The target is an mRNA interferase from Bacillales, an enzyme that cleaves messenger RNA; the sequence shown may be only one domain of it. The site spans strands, loops and a little helix, mixing exposed hydrophobic side chains with charged ones.

Target sequence: MKRGDVYLADLSPVKGSEQGGKRPVVIIQNNTGNKYSPTVIVAAITGKINKAKIPTHVEIDADTYHLDMDSVILLEQIRTIDKKRLLERLTNLSEEKMKEVDNALAISVDLHPLT

Starting antibody Fv, heavy and light variable domains: VH: QVQLKQSGPGLVQPSQSLSITCTVSGFSLTEGRAHWVRQSPGKGLEWLGVIRAKGRPTYNTPFTSRLSINKDNSKSQVFFKMNSLQSNDTAIYYCARSPIYSYSVFPYWGQGTLVTVSA VL: DILLTQSPVILSVSPGERVSFSCRASQSGIYRLHWYQQRTNGSPRLLIKYDSYLEDGIPSRFSGSGSGTDFTLSINSVESEDIADYYCQQHSGNLLTFGAGTKLELK

The two are predicted to dock like this:
Amino acid sequence: MKRGDVYLADLSPVKGSEQGGKRPVVIIQNNTGNKYSPTVIVAAITGKINKAKIPTHVEIDADTYHLDMDSVILLEQIRTIDKKRLLERLTNLSEEKMKEVDNALAISVDLHPLT
Amino acid sequence: QVQLKQSGPGLVQPSQSLSITCTVSGFSLTEGRAHWVRQSPGKGLEWLGVIRAKGRPTYNTPFTSRLSINKDNSKSQVFFKMNSLQSNDTAIYYCARSPIYSYSVFPYWGQGTLVTVSA
Amino acid sequence: DILLTQSPVILSVSPGERVSFSCRASQSGIYRLHWYQQRTNGSPRLLIKYDSYLEDGIPSRFSGSGSGTDFTLSINSVESEDIADYYCQQHSGNLLTFGAGTKLELK
Repeated sequence: MKRGDVYLADLSPVKGSEQGGKRPVVIIQNNTGNKYSPTVIVAAITGKINKAKIPTHVEIDADTYHLDMDSVILLEQIRTIDKKRLLERLTNLSEEKMKEVDNALAISVDLHPLT
Repeated sequence: QVQLKQSGPGLVQPSQSLSITCTVSGFSLTEGRAHWVRQSPGKGLEWLGVIRAKGRPTYNTPFTSRLSINKDNSKSQVFFKMNSLQSNDTAIYYCARSPIYSYSVFPYWGQGTLVTVSA
Repeated sequence: DILLTQSPVILSVSPGERVSFSCRASQSGIYRLHWYQQRTNGSPRLLIKYDSYLEDGIPSRFSGSGSGTDFTLSINSVESEDIADYYCQQHSGNLLTFGAGTKLELK
């Protein structure tokens, strides 16, 4: 398991506008945590693509990443989950795509480069 | 209400080609995968290959030289073609579907097509 | 590749008994195990997915357990409609493989 891997995960139960059910997630936790922690930090992925550009959303192409449909990573839908919630490894994202994820994550949690 | 209905021949002569059509309903071939699996007395259940929503089909290694999987999204049909059949290709051939984002599990199967290759 | 070994080949039980089906993987996989039922002249029917998740519409008398290399399907009270062959299945890399199956008979 590495940062940038995409897994099918069981995110139930959830409340309100949270993204729930069995759905893809991308691993955004550092690889030391990925190796040693019983938990992992993930961002939810959805197949519903919104035409409006949202700075915390990162699009991923189905053909490039061997997914069932074009998808969007939701960096505002971040969770810490137990690794037992991970059901199946689906694909992995390129370094270039993970740089887009890094930028969207920084926006989502209001992080700025150190001066 | 996902359904897969298969058609195609039952008796095939040695060295001939097999063609099976799987007609799907309750899901779109533009957003998912269709798999082919066969079942024979000698080898049991064998996965043959998959066609994805986008991208090229993937075949199990022993079949790469003689297997072709294609689809027509507008007709909701998946086409299975295998060349150069021999008697050990006698089996029941199934089309199957995995759910969206769930590549390893098959909740939906066609009724199967028994294919007999005469000795 | 991961080889799946199912044992025993045949299980004979009386109605109402608890029965367990064994599936052993040749090595620890990255992927989880699934279980199928196949009645005579029927297509495979998914029972259990991802080791222990009961598929929608499957009776609660079916359960799955195990991890690593040793996996079990259980029926806590066998009914006559459960006469069938049972298969385990996994996905590793680009290959999906099935076990050879266990036949369930009633005495």

Numbering runs sequentially along each chain, without an antibody numbering scheme. At the start, heavy-chain loops lie against the target's 63–71 stretch, while both chains meet its Leu87–Leu90 strand. All structures and binding outcomes here are computed, and none is measured. Each round mutates the template, meaning the best design so far, and is compared with it.

## Round 1: heavy chain 32 and 54

The short version for histidine in place of both heavy-chain Gly32 and Lys54: likely worse binding. Lys54 forms a salt bridge with target Asp70 and rests against Asp63, whereas His54 only grazes Ala62. His32 finds no lasting partner. Removing a positive charge from this acidic loop plausibly contributes. The template stays.

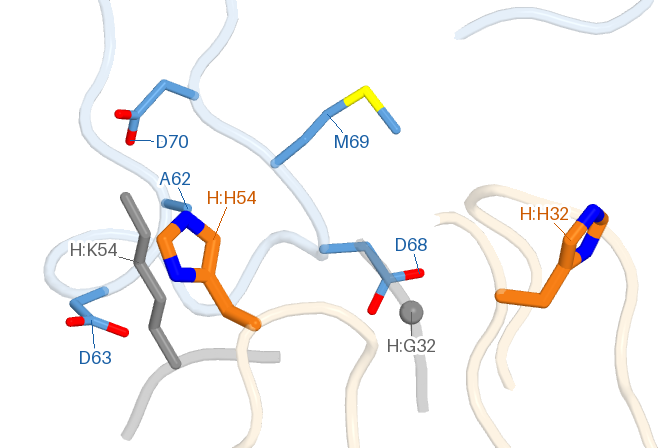
Histidines in place of heavy-chain Gly32 and Lys54 near target Asp63, Asp68 and Asp70, with old side chains gray, new ones orange and target residues blue. In every panel, a dashed line is a polar contact in that particular model; the text counts only contacts that most of the models share.

## Round 2: heavy chain 52 and 101

Threonine in place of heavy-chain Arg52, with glycine in place of heavy-chain Tyr101, sharply decreases predicted affinity. No reliable bound arrangement emerges. Arg52 only skims target His66, but Tyr101 lies against target Pro24, Met69 and Leu90 and hydrogen-bonds to Ser71, so losing its ring is the likelier cause. Both mutations are dropped.

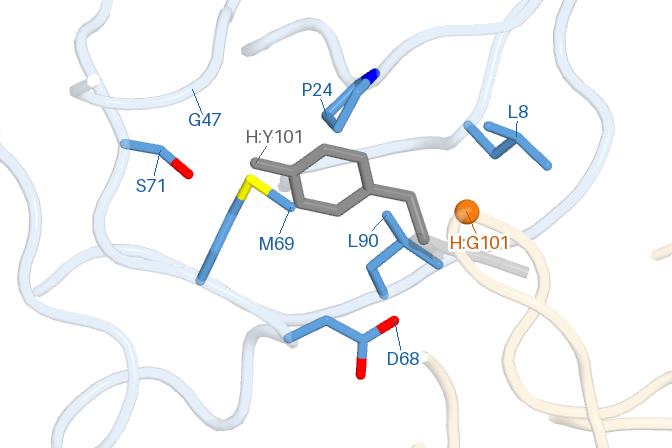
Glycine in place of heavy-chain Tyr101, near target Pro24, Met69, Ser71 and Leu90.

## Round 3: heavy chain 102, light chain 53

When threonine in place of heavy-chain Ser102 and phenylalanine in place of light-chain Tyr53 are modeled, the complex is destabilized. Position 102 stays marginal. Phe53 lacks the hydroxyl that bonds to target Asp10, and also loses most of the packing against Asp10, Lys22 and Leu87, suggesting that the hydroxyl anchors the ring. The template is unchanged.

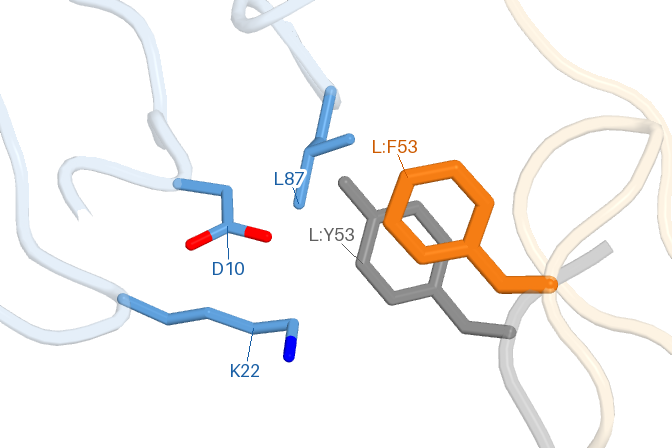
Phenylalanine in place of light-chain Tyr53, near target Asp10, Lys22 and Leu87.

## Round 4: heavy chain 100, light chain 32

For tyrosine in place of heavy-chain Ile100 and methionine in place of light-chain Arg32, the short version is likely much worse binding. The modeled placement becomes uncertain. Arg32 hydrogen-bonds to the backbone of target Lys84 and Leu86, which methionine's side chain cannot do, and tyrosine may be too bulky where Ile100 meets target Asp68. Neither is kept.

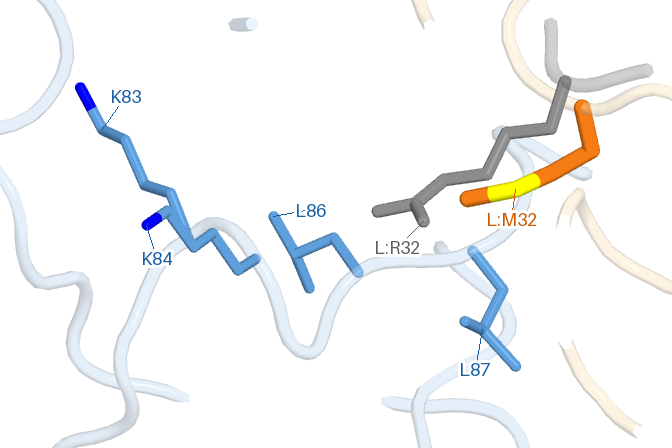
Methionine in place of light-chain Arg32, near target Lys84, Leu86 and Leu87.

## Round 5: heavy chain 101 and 102

Within the heavy chain, methionine in place of Tyr101 and asparagine in place of Ser102 greatly decrease predicted affinity. There is no trustworthy structure to inspect. Methionine is hydrophobic but has no flat ring to lay across target Pro24, Met69 and Leu90; together with round 2, this suggests that position 101 needs an aromatic. The template stands.

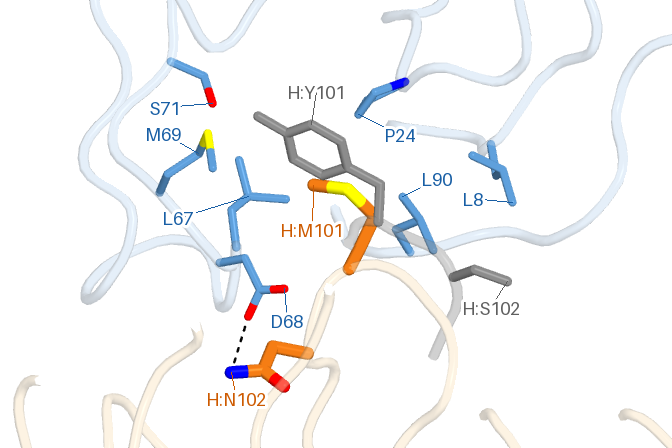
Methionine and asparagine in place of heavy-chain Tyr101 and Ser102, near target Leu8, Pro24, Met69 and Leu90.

## Round 6: light chain 31 and 91

With glutamate in place of light-chain Tyr31 and lysine in place of light-chain His91, the modeled complex is stabilized. His91 hardly reaches target Glu88, but the longer, positive Lys91 lies along it and forms a salt bridge. Glu31 trades tyrosine's packing on Glu88 for a hydrogen bond to the target's Arg89 backbone. It also brings negative charge close to Glu88, which the lysine may offset. This pair becomes the template.

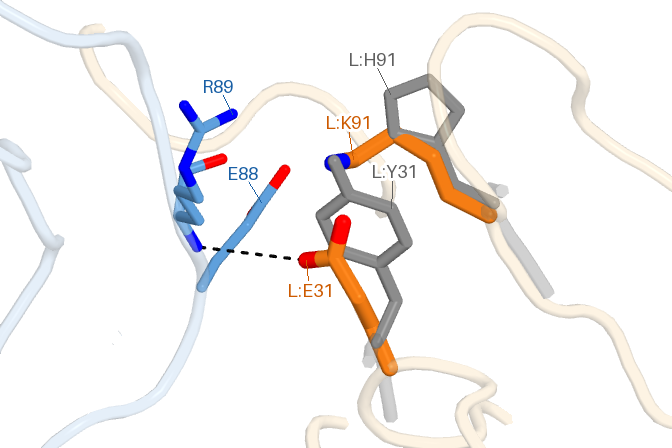
Glutamate and lysine in place of light-chain Tyr31 and His91, near target Glu88 and Arg89.

## Round 7: heavy chain 103 and 104

Arginine in place of heavy-chain Tyr103 and tyrosine in place of heavy-chain Ser104, in short: likely worse binding. Arg103 retains hydrogen bonds and contact with target Leu90 but leaves Asp68. Tyr104 gives up serine's side-chain and backbone bonds to target Glu88, perhaps because a ring cannot fit so close. Both are discarded.

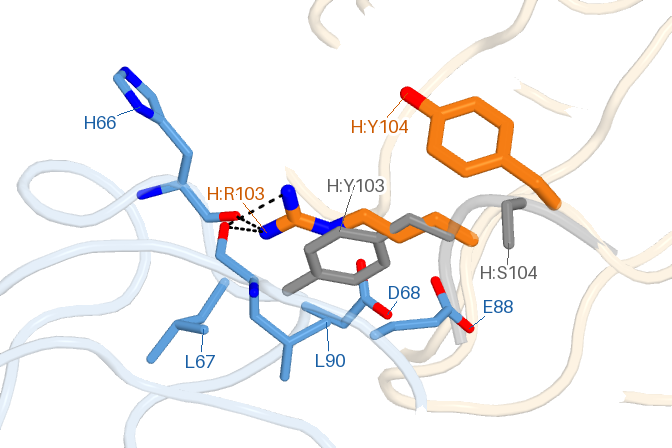
Arginine and tyrosine in place of heavy-chain Tyr103 and Ser104, near target His66, Asp68, Glu88 and Leu90.

## Round 8: heavy chain 103, light chain 49

Tryptophan in place of heavy-chain Tyr103, with glutamine in place of light-chain Lys49, does not appreciably alter predicted affinity. Trp103 keeps the backbone bond to target Glu88 but loses tyrosine's contacts with His66, Asp68 and Leu90. The framework residue Gln49 just brushes target Lys22. A new bond from heavy-chain Ser102 to target Glu88 may compensate, though it also appears in designs that fare worse. The template stays.

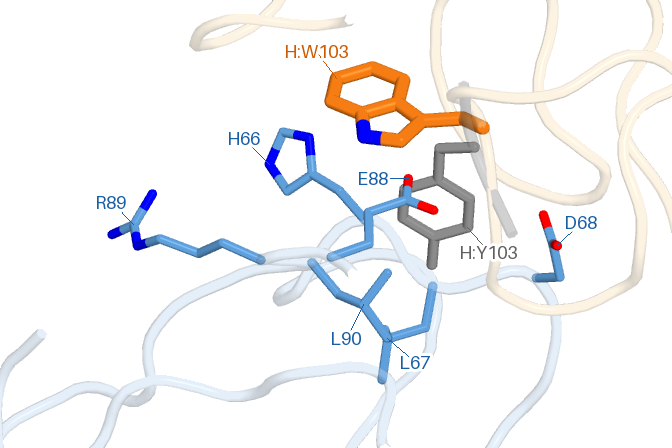
Tryptophan in place of heavy-chain Tyr103, near target His66, Asp68, Glu88 and Leu90.

## Round 9: light chain 31 and 91

Modeling lysine in place of light-chain Glu31 and histidine in place of light-chain Lys91 destabilizes the complex. The salt bridge to target Glu88 and the bond to the Arg89 backbone disappear, and Lys31 settles on nothing. A positive charge apparently has to be well placed to help. The template keeps its residues.

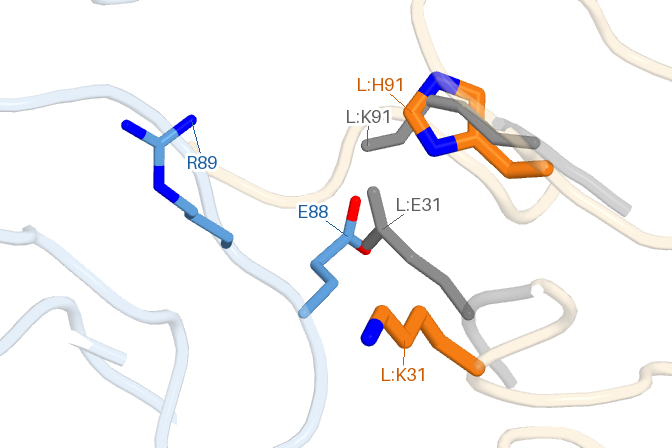
Lysine and histidine in place of light-chain Glu31 and Lys91, near target Glu88 and Arg89.

## Round 10: heavy chain 32, light chain 31

The short version for asparagine in place of heavy-chain Gly32 and aspartate in place of light-chain Glu31: likely no change. Asn32 makes no persistent contact. The shorter Asp31 rests against target Glu88 and misses the Arg89 backbone, hinting that this bond is dispensable while light-chain Lys91 remains. Neither mutation is adopted.

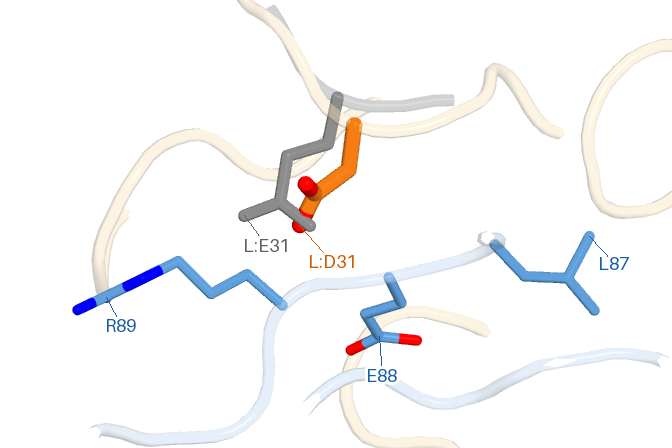
Aspartate in place of light-chain Glu31, near target Glu88 and Arg89.

## Round 11: heavy chain 101 and 107

Within the heavy chain, tryptophan in place of Tyr101 and glutamate in place of Pro107 increase predicted affinity. Trp101 gives up target Ser71 and Leu90, but keeps Pro24 and its backbone bond to Asp68 while spreading over Leu67, Asp68 and Met69. The broader ring probably covers this largely hydrophobic patch better. Position 107 has no lasting target contact either way, although an indirect effect is possible. Both mutations enter the template.

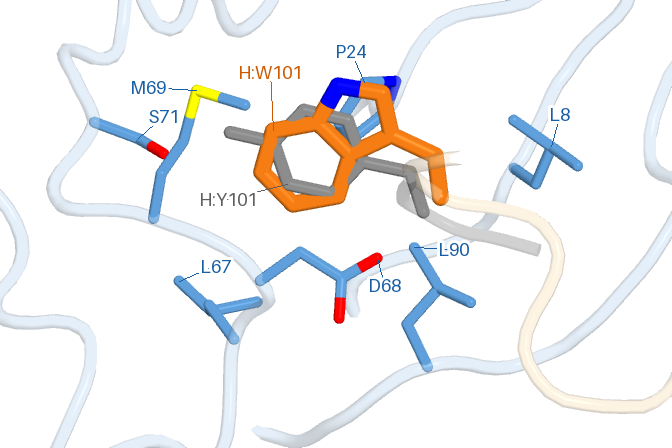
Tryptophan in place of heavy-chain Tyr101, near target Pro24, Leu67, Asp68 and Met69.

## Round 12: heavy chain 31 and 102

When threonine in place of heavy-chain Glu31 and methionine in place of heavy-chain Ser102 are modeled, the complex is essentially unaffected. Thr31 loses glutamate's packing against target Met69, and heavy-chain Gly32 loses a backbone bond to target Asp68. Met102 only grazes target Leu8, Lys22 and Glu88. Small gains and losses may cancel. The template is unchanged.

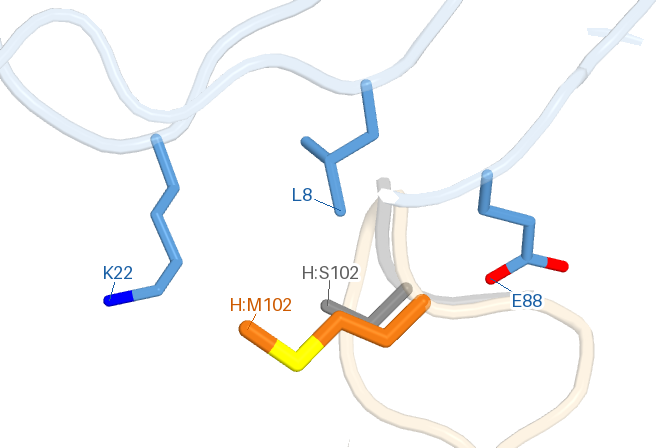
Methionine in place of heavy-chain Ser102, near target Leu8, Lys22 and Glu88.

## Round 13: heavy chain 33 and 104

For lysine in place of heavy-chain Arg33 and leucine in place of heavy-chain Ser104, the short version is likely much worse binding. Lys33 preserves the salt bridge to target Asp68 but not the bond that arginine's branched tip makes to the His66 backbone. Leu104 touches target Glu88 without serine's hydrogen bonds. As in round 7, a larger residue at 104 accompanies a setback. Both are dropped.

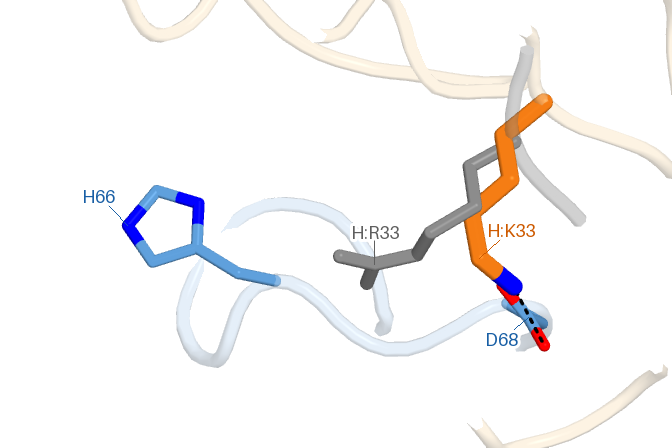
Lysine in place of heavy-chain Arg33, near target His66 and Asp68.

## Round 14: heavy chain 102 and 103

Methionine in place of heavy-chain Ser102, with histidine in place of heavy-chain Tyr103, increases predicted affinity. Met102 now sits firmly against target Leu8 and Lys22. His103 keeps target Leu90 and the backbone bond to Glu88, adds Leu67, and hydrogen-bonds to the Asp68 side chain where tyrosine reached its backbone. Methionine brought no net gain in round 12, so the smaller ring may help it settle, though neither mutation is tested alone. This becomes the template.

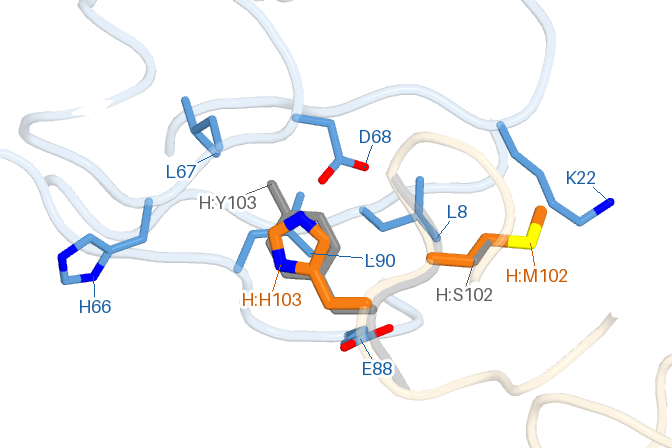
Methionine and histidine in place of heavy-chain Ser102 and Tyr103, near target Leu8, Lys22, Leu67, Asp68 and Leu90.

## Round 15: heavy chain 103, light chain 53

With leucine in place of heavy-chain His103 and arginine in place of light-chain Tyr53, the modeled complex is destabilized. Leu103 still meets target Leu90 but loses Leu67 and cannot replace histidine's bond to Asp68. Arg53 gains a salt bridge to target Asp10, yet abandons tyrosine's packing and approaches the likewise positive Lys22, which may cancel the benefit. The template stands.

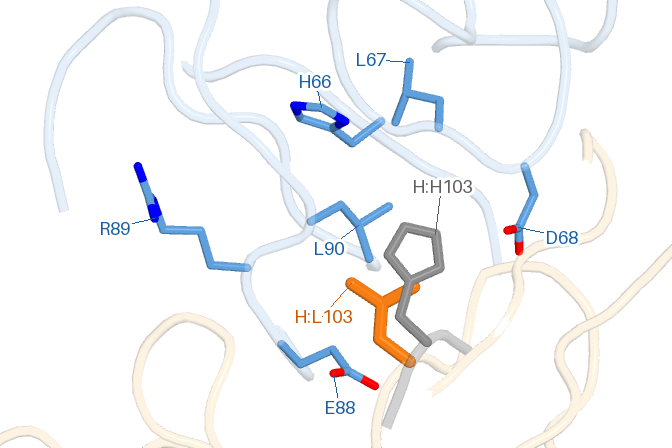
Leucine in place of heavy-chain His103, near target Leu67, Asp68, Glu88 and Leu90.

## Round 16: heavy chain 103, light chain 50

Isoleucine in place of both heavy-chain His103 and light-chain Tyr50, in short: likely much worse binding. Like leucine, Ile103 loses target Leu67 and Asp68. Ile50 retains only target Leu87, giving up tyrosine's packing against Leu8 and Glu88 and its hydrogen bond to Glu88. Both positions seem to need polarity as well as bulk. Neither mutation is kept.

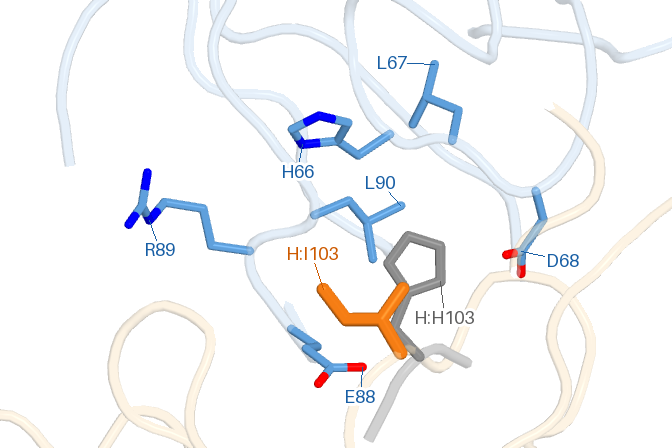
Isoleucine in place of heavy-chain His103, near target Leu67, Asp68, Glu88 and Leu90.

## The resulting design

The best design is the round 14 template, with a confidently modeled interface and far better predicted binding than the start. It carries heavy-chain Trp101, Met102, His103 and Glu107, and light-chain Glu31 and Lys91.

Final sequence: VH: QVQLKQSGPGLVQPSQSLSITCTVSGFSLTEGRAHWVRQSPGKGLEWLGVIRAKGRPTYNTPFTSRLSINKDNSKSQVFFKMNSLQSNDTAIYYCARSPIWMHSVFEYWGQGTLVTVSA VL: DILLTQSPVILSVSPGERVSFSCRASQSGIERLHWYQQRTNGSPRLLIKYDSYLEDGIPSRFSGSGSGTDFTLSINSVESEDIADYYCQQKSGNLLTFGAGTKLELK

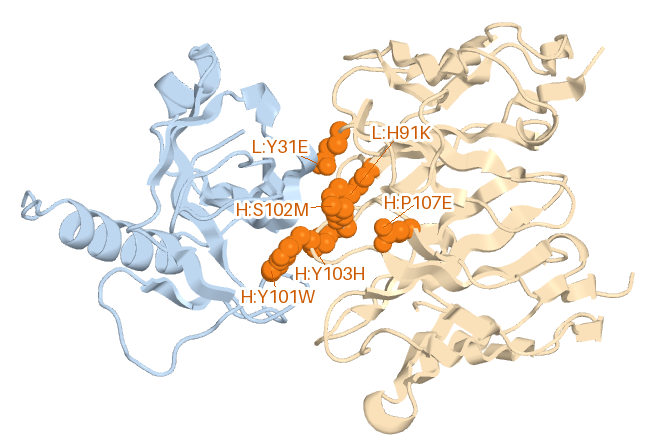
The whole final complex, with the target pale blue, the binder pale orange and side chains that differ from the start as orange spheres.

## What the target wants

The predictions favor a binder that engages target Asp68 and Glu88 and covers the hydrophobic surface nearby. Because mutations come in pairs, each position's preference is an inference.

On the heavy chain, they favor a large aromatic at 101 over target Pro24, Leu67 and Met69, and methionine at 102 with histidine at 103, a compact ring that both packs and bonds to target Asp68. Arg33 and Lys54 complement the acidic loop, and the small Ser104 bonds to target Glu88.

On the light chain, they favor Lys91 facing target Glu88, with either acidic residue at 31, and Arg32 reaching the target backbone at Lys84 and Leu86. Tyrosines at 50 and 53 combine packing with hydrogen bonds to target Glu88 and Asp10, respectively.

The predictions argue against removing the ring at heavy-chain 101, enlarging heavy-chain 104, trading these hydrogen-bonding side chains for purely hydrophobic ones, or placing positive charge beside target Lys22.